# Mutating an antibody Fv against Trypanosoma glutaredoxin

The starting design was an antibody Fv that sat over the CPYC motif of a Trypanosoma glutaredoxin, using both its heavy chain (HC) and light chain (LC). All structures and binding effects described here were computed, not measured.

Target: MSQLSSMLGTHKAVMFSWVSCPYCVRAEKLLRPMTNDFKIYHVDQMSEGEALRKEIYEKYQHETVPAIFINGKFVGGCSDVEQLDCEGRLAPLLA

Starting Fv: VH: EVKLEESGGGLVQPGGSMKLSCAASGFTLSTTQVDWVRQSPEKGLEWVAEIRKGSKKAAIHYAESVKGRFTVSRDDSKSSVYLQMNSLRAEDTGIYYCSGQYFYYWGQGTLVTVSA VL: QVVLTQSPGIMSASPGEKVTITCSASSSVGFIYWFQQKPGTSPKLWIYSTSNLVSGVPARFRGSGSGTSYSLTISRMEAEDAATYYCQQISDTYSTFGGGTKLEIK

Predicted complex (target, then binder):
Amino acid sequence: MSQLSSMLGTHKAVMFSWVSCPYCVRAEKLLRPMTNDFKIYHVDQMSEGEALRKEIYEKYQHETVPAIFINGKFVGGCSDVEQLDCEGRLAPLLA
Amino acid sequence: EVKLEESGGGLVQPGGSMKLSCAASGFTLSTTQVDWVRQSPEKGLEWVAEIRKGSKKAAIHYAESVKGRFTVSRDDSKSSVYLQMNSLRAEDTGIYYCSGQYFYYWGQGTLVTVSA
Amino acid sequence: QVVLTQSPGIMSASPGEKVTITCSASSSVGFIYWFQQKPGTSPKLWIYSTSNLVSGVPARFRGSGSGTSYSLTISRMEAEDAATYYCQQISDTYSTFGGGTKLEIK
Repeated sequence: MSQLSSMLGTHKAVMFSWVSCPYCVRAEKLLRPMTNDFKIYHVDQMSEGEALRKEIYEKYQHETVPAIFINGKFVGGCSDVEQLDCEGRLAPLLA
Repeated sequence: EVKLEESGGGLVQPGGSMKLSCAASGFTLSTTQVDWVRQSPEKGLEWVAEIRKGSKKAAIHYAESVKGRFTVSRDDSKSSVYLQMNSLRAEDTGIYYCSGQYFYYWGQGTLVTVSA
Repeated sequence: QVVLTQSPGIMSASPGEKVTITCSASSSVGFIYWFQQKPGTSPKLWIYSTSNLVSGVPARFRGSGSGTSYSLTISRMEAEDAATYYCQQISDTYSTFGGGTKLEIK
């Protein structure tokens, strides 16, 4: 089991981010009121952060931050979770 | 430990050229965003250019004041980003910083002086 | 392009005084970054996305604002807070900085 797989199993929502990335902050502001079961990994502050981002790119073709997972499933970046919310699809995933 | 270090500054005549380097350690440059920012007493901090991780084409943007004269490039094998400056003018004088990860990390800067 | 106007350009404050520095944008922006810079050193990111303090920044600092009006507040001035403060906006294809506010200790 990869480190990424283990991390995805610990919380309902998991986000990989850079500390000062404005889209990461925006996504956090959307998600945090919707669930208490939410973990953010600041990969620019972690020694294993580069390896994690490489695995995310290899598996999901997603090179940027944030990288957001809900119930272990890749959702995308900030705009993707915002789109799900606009469509009424985000709250059911977090319920 | 993340470290950025600029080099290549010095004295140059108007119309001349100069190439600055930004060397990174402690993170993989190919997966980060780098910005060039310059500073002078007259203008304070001035954003110059960005280069970020792209698939086949890096997303590169320039300030209008340098567009057409400056070129940003990267060499991931050397963990470095470069700023090629051509047709230099007196107003390009300043300390040039490279900054990373949405301005979280900064180098120490390298001085560029454009003077006759 | 968005122009950021900082006010005041220079100010002094006594220890313990409340300090407010403003950053006004020529058109609406979504957020502002703040930097602290002391002579002979590089700028340091101090506040990101309007109101988030960088790790290690004293709790006496606060960022606030929206639209075209943003501020940095120090609840009680300390000598170590004497520095120049810059605001910054970040757009998709460019960025601009304010002109800076030099804060001196009395």

Numbering is sequential along each chain, and residues without an HC or LC label belong to the target.

In CDR-H3, HC Q101 and HC Y102 lay against W18 and made backbone hydrogen bonds to S20, while HC Y104 and HC Y105 covered V19, D44 and Q45. LC Y33 hydrogen-bonded to the S20 backbone, and other LC residues met P22, Y23 and V25. HC T31 reached E50 and R53, and HC K53 paired with E63. Each step mutated the template, meaning the best design so far.

## Step 1: HC L29V + HC S55E

This pair was predicted to bind better and became the template. HC V29 in CDR-H1 brushed E50, where leucine had made no steady contact. HC E55 in CDR-H2 grazed T64 as well as E63. Such faint contacts did not explain the gain.

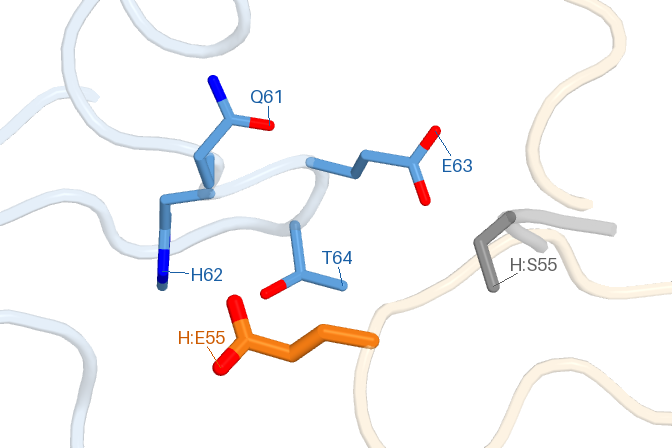
HC S55E near target Q61, H62, E63 and T64 (blue), with the old side chain gray, the new one orange and the old binder laid onto the new pose. Throughout, dashed lines are the polar contacts of just the one model drawn; the description keeps to bonds found in a majority of the models.

## Step 2: HC Q101R + HC Y102F

The variant ranked lower than the template. HC R101 gained a salt bridge to E50 but approached the positive R53. HC F102 kept the tyrosine's packing and added Y23, yet lost its backbone hydrogen bond to S20. The pose shifted and HC Y105 lost its bonds to D44 and Q45, which may have outweighed the gains.

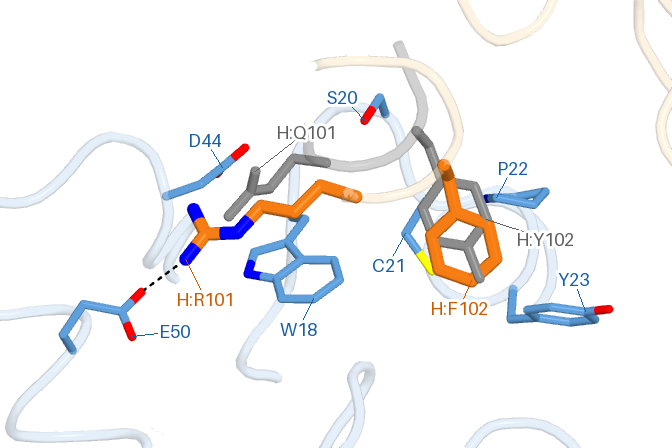
HC Q101R + HC Y102F with target W18, S20, P22, Y23 and E50.

## Step 3: HC E55S + LC Y33N

The calculation strongly disfavored these mutations and gave no reliable pose. HC S55 restored the starting serine, while asparagine in CDR-L1 may have been too short to reach the S20 backbone as LC Y33 had.

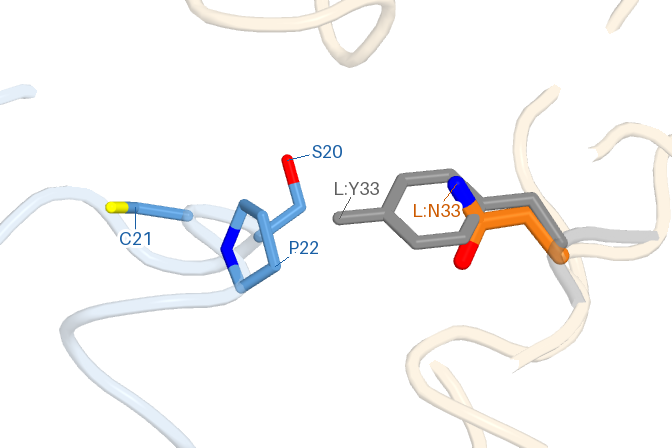
LC Y33N laid onto the template's pose, beside target S20, C21 and P22.

## Step 4: HC F27W + LC Y33R

Predicted binding was far worse, and the Fv could not be placed with confidence. HC F27 in CDR-H1 had rested on M46 and S47. A larger ring there, or a new charge beside S20, may have fitted poorly.

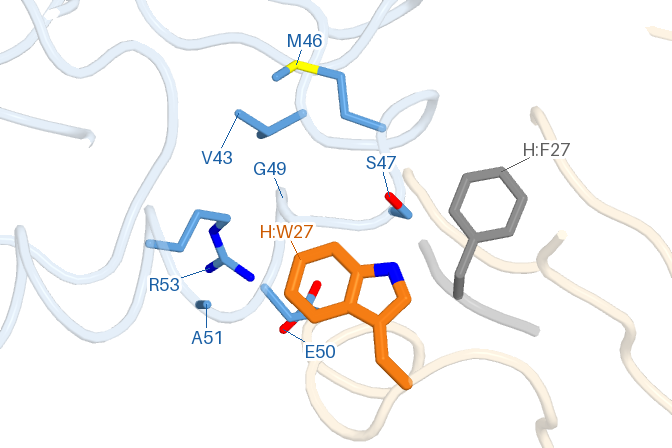
HC F27W laid onto the template's pose, near target M46, S47, E50 and R53.

## Step 5: HC F27L + LC Y33M

This combination ranked far lower, with no dependable pose. Both replacements were hydrophobic but removed rings, one beside M46 and S47, the other beside S20. Methionine also lacked the tyrosine's hydroxyl. The two effects could not be separated.

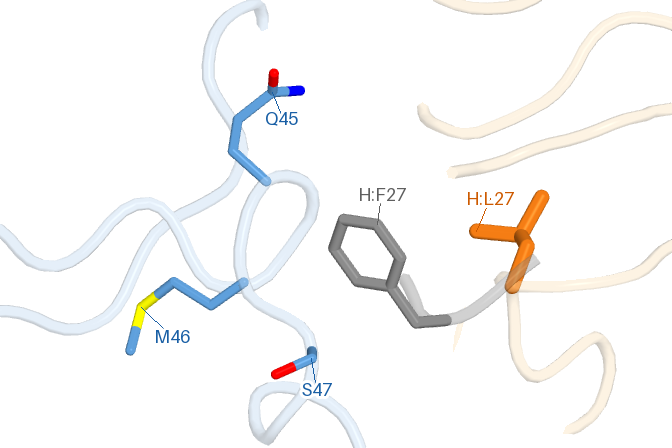
HC F27L laid onto the template's pose, with target Q45, M46 and S47.

## Step 6: HC Y104M + LC Y33S

The ranking was about the same, so the template stayed. HC M104 lay against D44 instead of V19, and LC S33 only skimmed S20. The pose shifted, CDR-H3 lost its backbone bonds to S20, and CDR-H1 gained contacts with E50 and R53. That rearrangement may have compensated for losing both tyrosines.

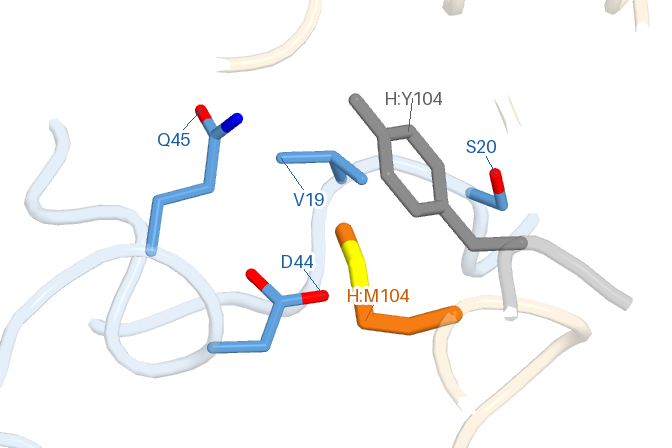
HC Y104M with target V19, S20, D44 and Q45.

## Step 7: HC F27P + LC Y48F

Predicted binding was essentially unchanged, and neither mutation was kept. Framework residue LC F48 covered V19, S20 and V25 just as tyrosine had, suggesting the hydroxyl was dispensable. HC P27 kept S47 but lost M46, while HC T32 gained a hydrogen bond to R53.

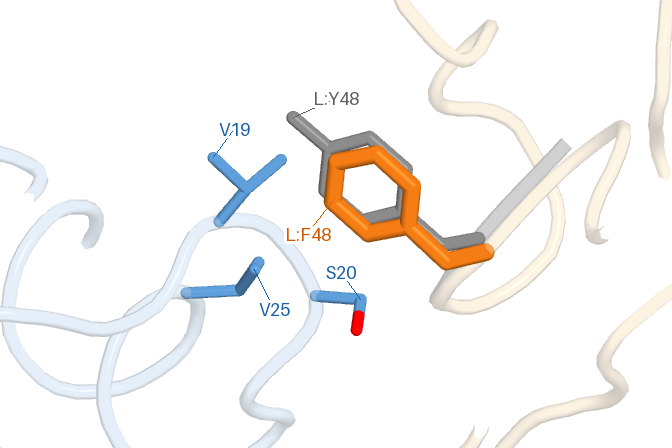
LC Y48F with target V19, S20 and V25.

## Step 8: HC Y105N + LC Y33L

These mutations were predicted to impair binding severely, leaving the pose uncertain. HC Y105 had hydrogen-bonded to Q45 and the D44 backbone, and LC Y33 to the S20 backbone. A shorter amide and a nonpolar leucine probably could not preserve those links.

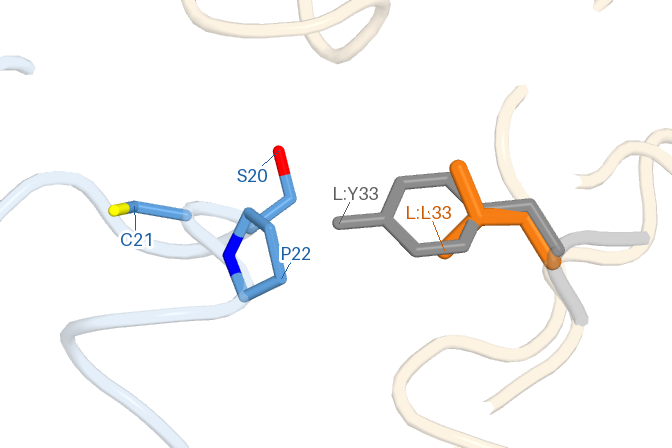
LC Y33L laid onto the template's pose, beside target S20, C21 and P22.

## Step 9: HC T28D + HC Y104E

The pair ranked far below the template and yielded no trustworthy pose. HC T28 had lain along D44, Q45 and M46, bonding to the D44 backbone, and HC Y104 had covered V19. Both new carboxylates may have been repelled by D44.

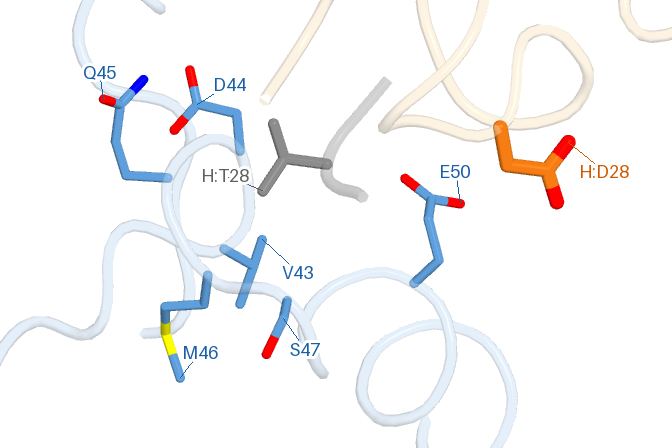
HC T28D laid onto the template's pose, near target D44, Q45, M46 and E50.

## Step 10: HC T32D + HC Q101R

The calculation favored this pair, which was carried forward. Where threonine had only grazed W18 and R53, HC D32 in CDR-H1 pressed against W18 and formed a salt bridge with R53. HC R101 kept the glutamine's contacts and bridged to E50.

The same arginine had been in the lower-ranked pair of step 2. Here the aspartate may have offset its closeness to R53, though HC Y102 was also intact this time.

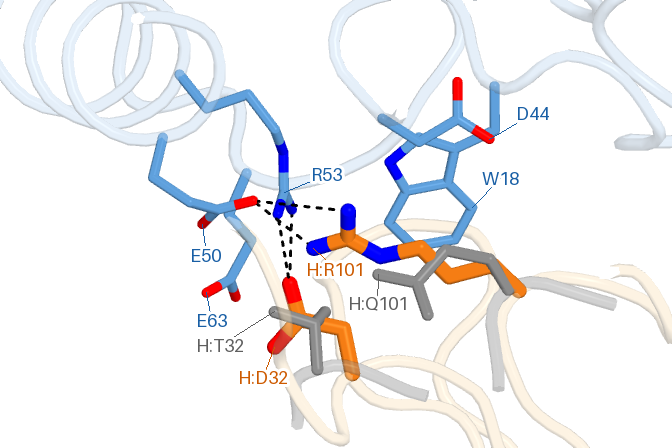
HC T32D + HC Q101R with target W18, D44, E50 and R53.

## Step 11: HC K56N + LC Y33L

This variant was predicted to bind worse. HC N56 in CDR-H2 reached Y23 and the V65 backbone, where lysine had had no steady partner. However, LC L33 touched S20 without hydrogen-bonding to it, and HC R101 lost its own bond to S20. Those losses plausibly mattered more.

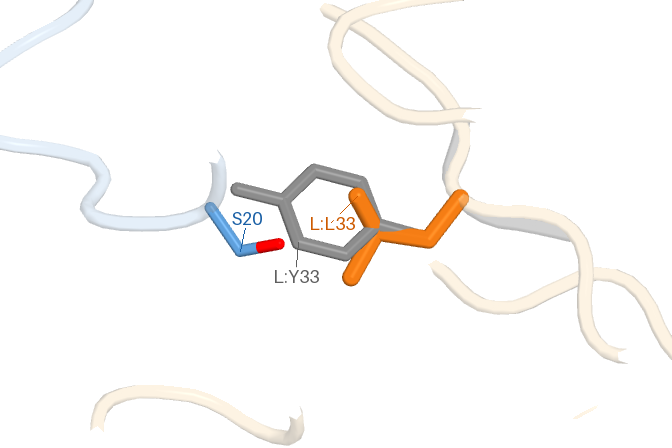
LC Y33L beside target S20, with the old binder laid onto the new pose.

## Step 12: HC E55S + HC Y104G

The design ranked far lower, and no convincing pose emerged. HC E55 had merely brushed T64, whereas HC Y104 had covered V19 and hydrogen-bonded to Q45. Glycine removed that side chain and may also have loosened CDR-H3.

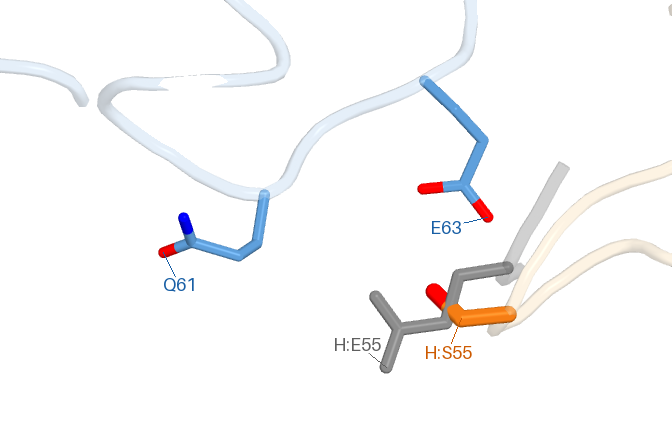
HC E55S with target Q61 and E63.

## Step 13: HC Y102F + LC Y33E

Both mutations together were heavily disfavored, with the pose unresolved. Each tyrosine had hydrogen-bonded to S20, HC Y102 through its backbone. Phenylalanine kept the ring, but glutamate may have placed an unpaired charge in the interface.

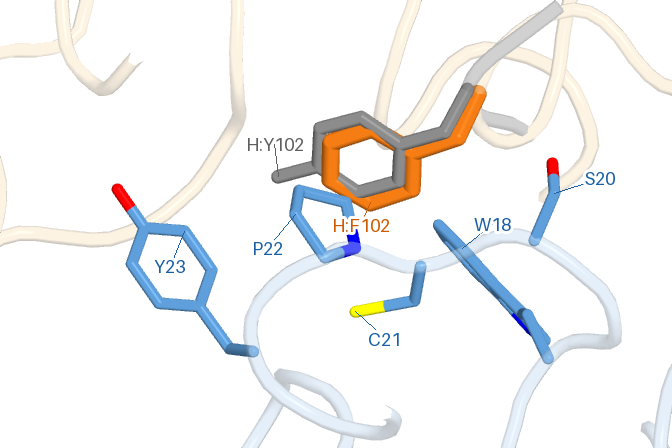
HC Y102F with target W18, S20, C21, P22 and Y23.

## Step 14: HC R52L + HC G54Y + LC D92A

The triple mutation was predicted to impair binding. In CDR-H2, HC L52 lost the arginine's faint touch on Y23, while HC Y54 settled against that residue. LC A92 in CDR-L3 gave up the hydrogen bond to Y23, and the new CDR-H2 contacts apparently did not make up the difference.

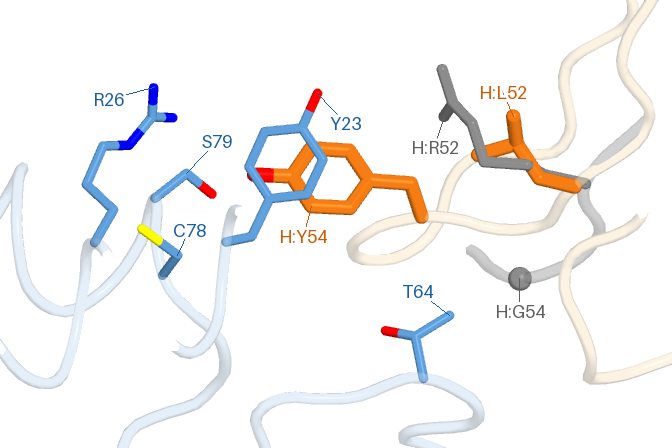
HC R52L + HC G54Y near target Y23, T64, C78 and S79, with the old binder laid onto the new pose.

## Step 15: HC S30V + HC Y102P

Modelled binding became much worse. HC V30 in CDR-H1 gained only a glancing contact with W18. HC Y102 had spanned W18, C21, P22 and Y23, but proline retained just P22 and had no backbone NH to donate. Its bond to S20 disappeared, as did the links from HC R101 to S20 and E50, suggesting a disrupted core.

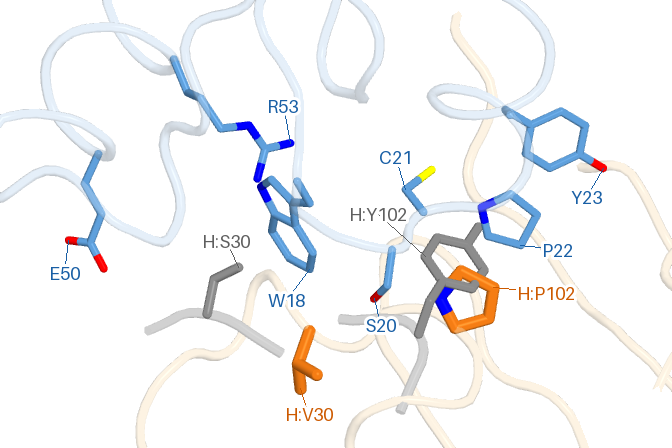
HC S30V + HC Y102P with target W18, S20, P22, Y23 and E50.

## Step 16: HC K57G + HC Y104E

This pair ranked much lower. HC position 57 made no steady contact before or after. HC E104 kept a hydrogen bond to Q45 but lost V19 and sat close to the negative D44, consistent with the repulsion suspected in step 9.

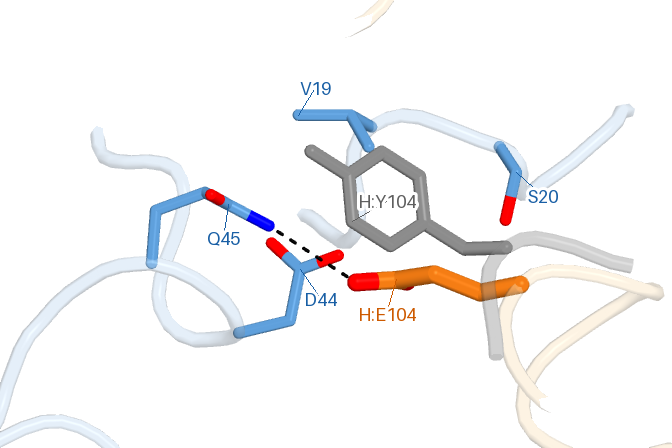
HC Y104E with target V19, S20, D44 and Q45.

## Step 17: HC G54A + LC S49Y

The variant was predicted to bind far better and became the template. In CDR-L2, serine had reached only V25, whereas LC Y49 lay along P22, V25 and K29, on successive turns of a helix. HC A54 just grazed T64, much as glycine had. The ring's wider coverage was the likelier cause, although neither mutation was tested alone.

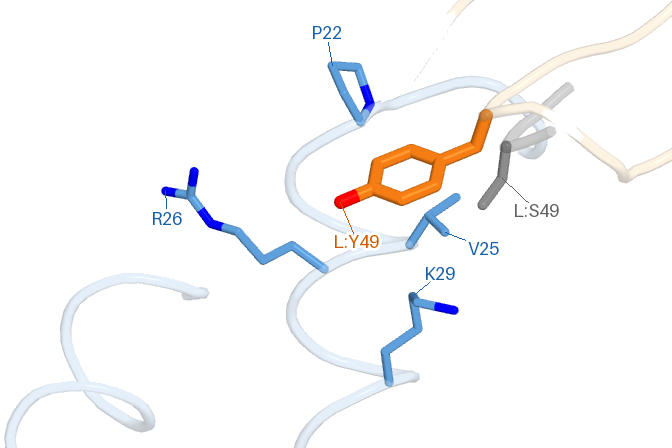
LC S49Y with target P22, V25, R26 and K29.

## Step 18: HC A54V + HC R101K + LC N52P

These mutations ranked higher and were kept. HC K101 held on to W18 and S20 and now lay against D44, losing both the E50 salt bridge and the closeness to R53. HC V54 and LC P52 (CDR-L2) lost faint contacts with T64 and V25, while HC Y104 regained its bond to Q45. Less repulsion or stiffer loops may have contributed.

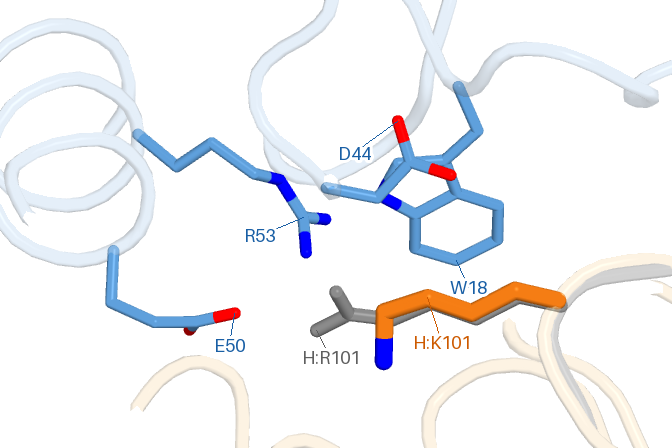
HC R101K with target W18, D44, E50 and R53.

## The final design

The step 18 design was the best overall, ranking far above the start with a confidently predicted interface. It carried HC L29V + HC T32D + HC G54V + HC S55E + HC Q101K + LC S49Y + LC N52P.

Final Fv: VH: EVKLEESGGGLVQPGGSMKLSCAASGFTVSTDQVDWVRQSPEKGLEWVAEIRKVEKKAAIHYAESVKGRFTVSRDDSKSSVYLQMNSLRAEDTGIYYCSGKYFYYWGQGTLVTVSA VL: QVVLTQSPGIMSASPGEKVTITCSASSSVGFIYWFQQKPGTSPKLWIYYTSPLVSGVPARFRGSGSGTSYSLTISRMEAEDAATYYCQQISDTYSTFGGGTKLEIK

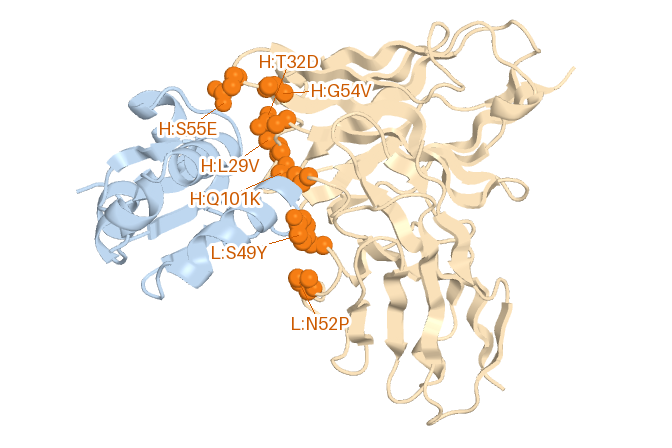
The final complex, with the target pale blue, the binder pale orange and side chains that differ from the start as orange spheres.

## What this target wants from a binder

The predictions favored aromatic cover from W18 to K29: HC Y102 across W18 and C21 to Y23, HC Y104 on V19, a ring at LC 48, and LC Y49 along the helix. They also favored keeping the hydrogen bonds from LC Y33 and the CDR-H3 backbone to S20, from HC Y105 to D44 and Q45, and from LC D92 to Y23. Preferred charges were an acid at HC 32 facing R53, together with a base at HC 101 near D44 and E50.

The calculation disfavored variants with glutamate or glycine at HC 104, or phenylalanine or proline at HC 102. Replacing LC Y33 accompanied a lower rank in every case except serine paired with HC Y104M, which broke even in a shifted pose. Because mutations always came in groups, these preferences for single positions remain inferences.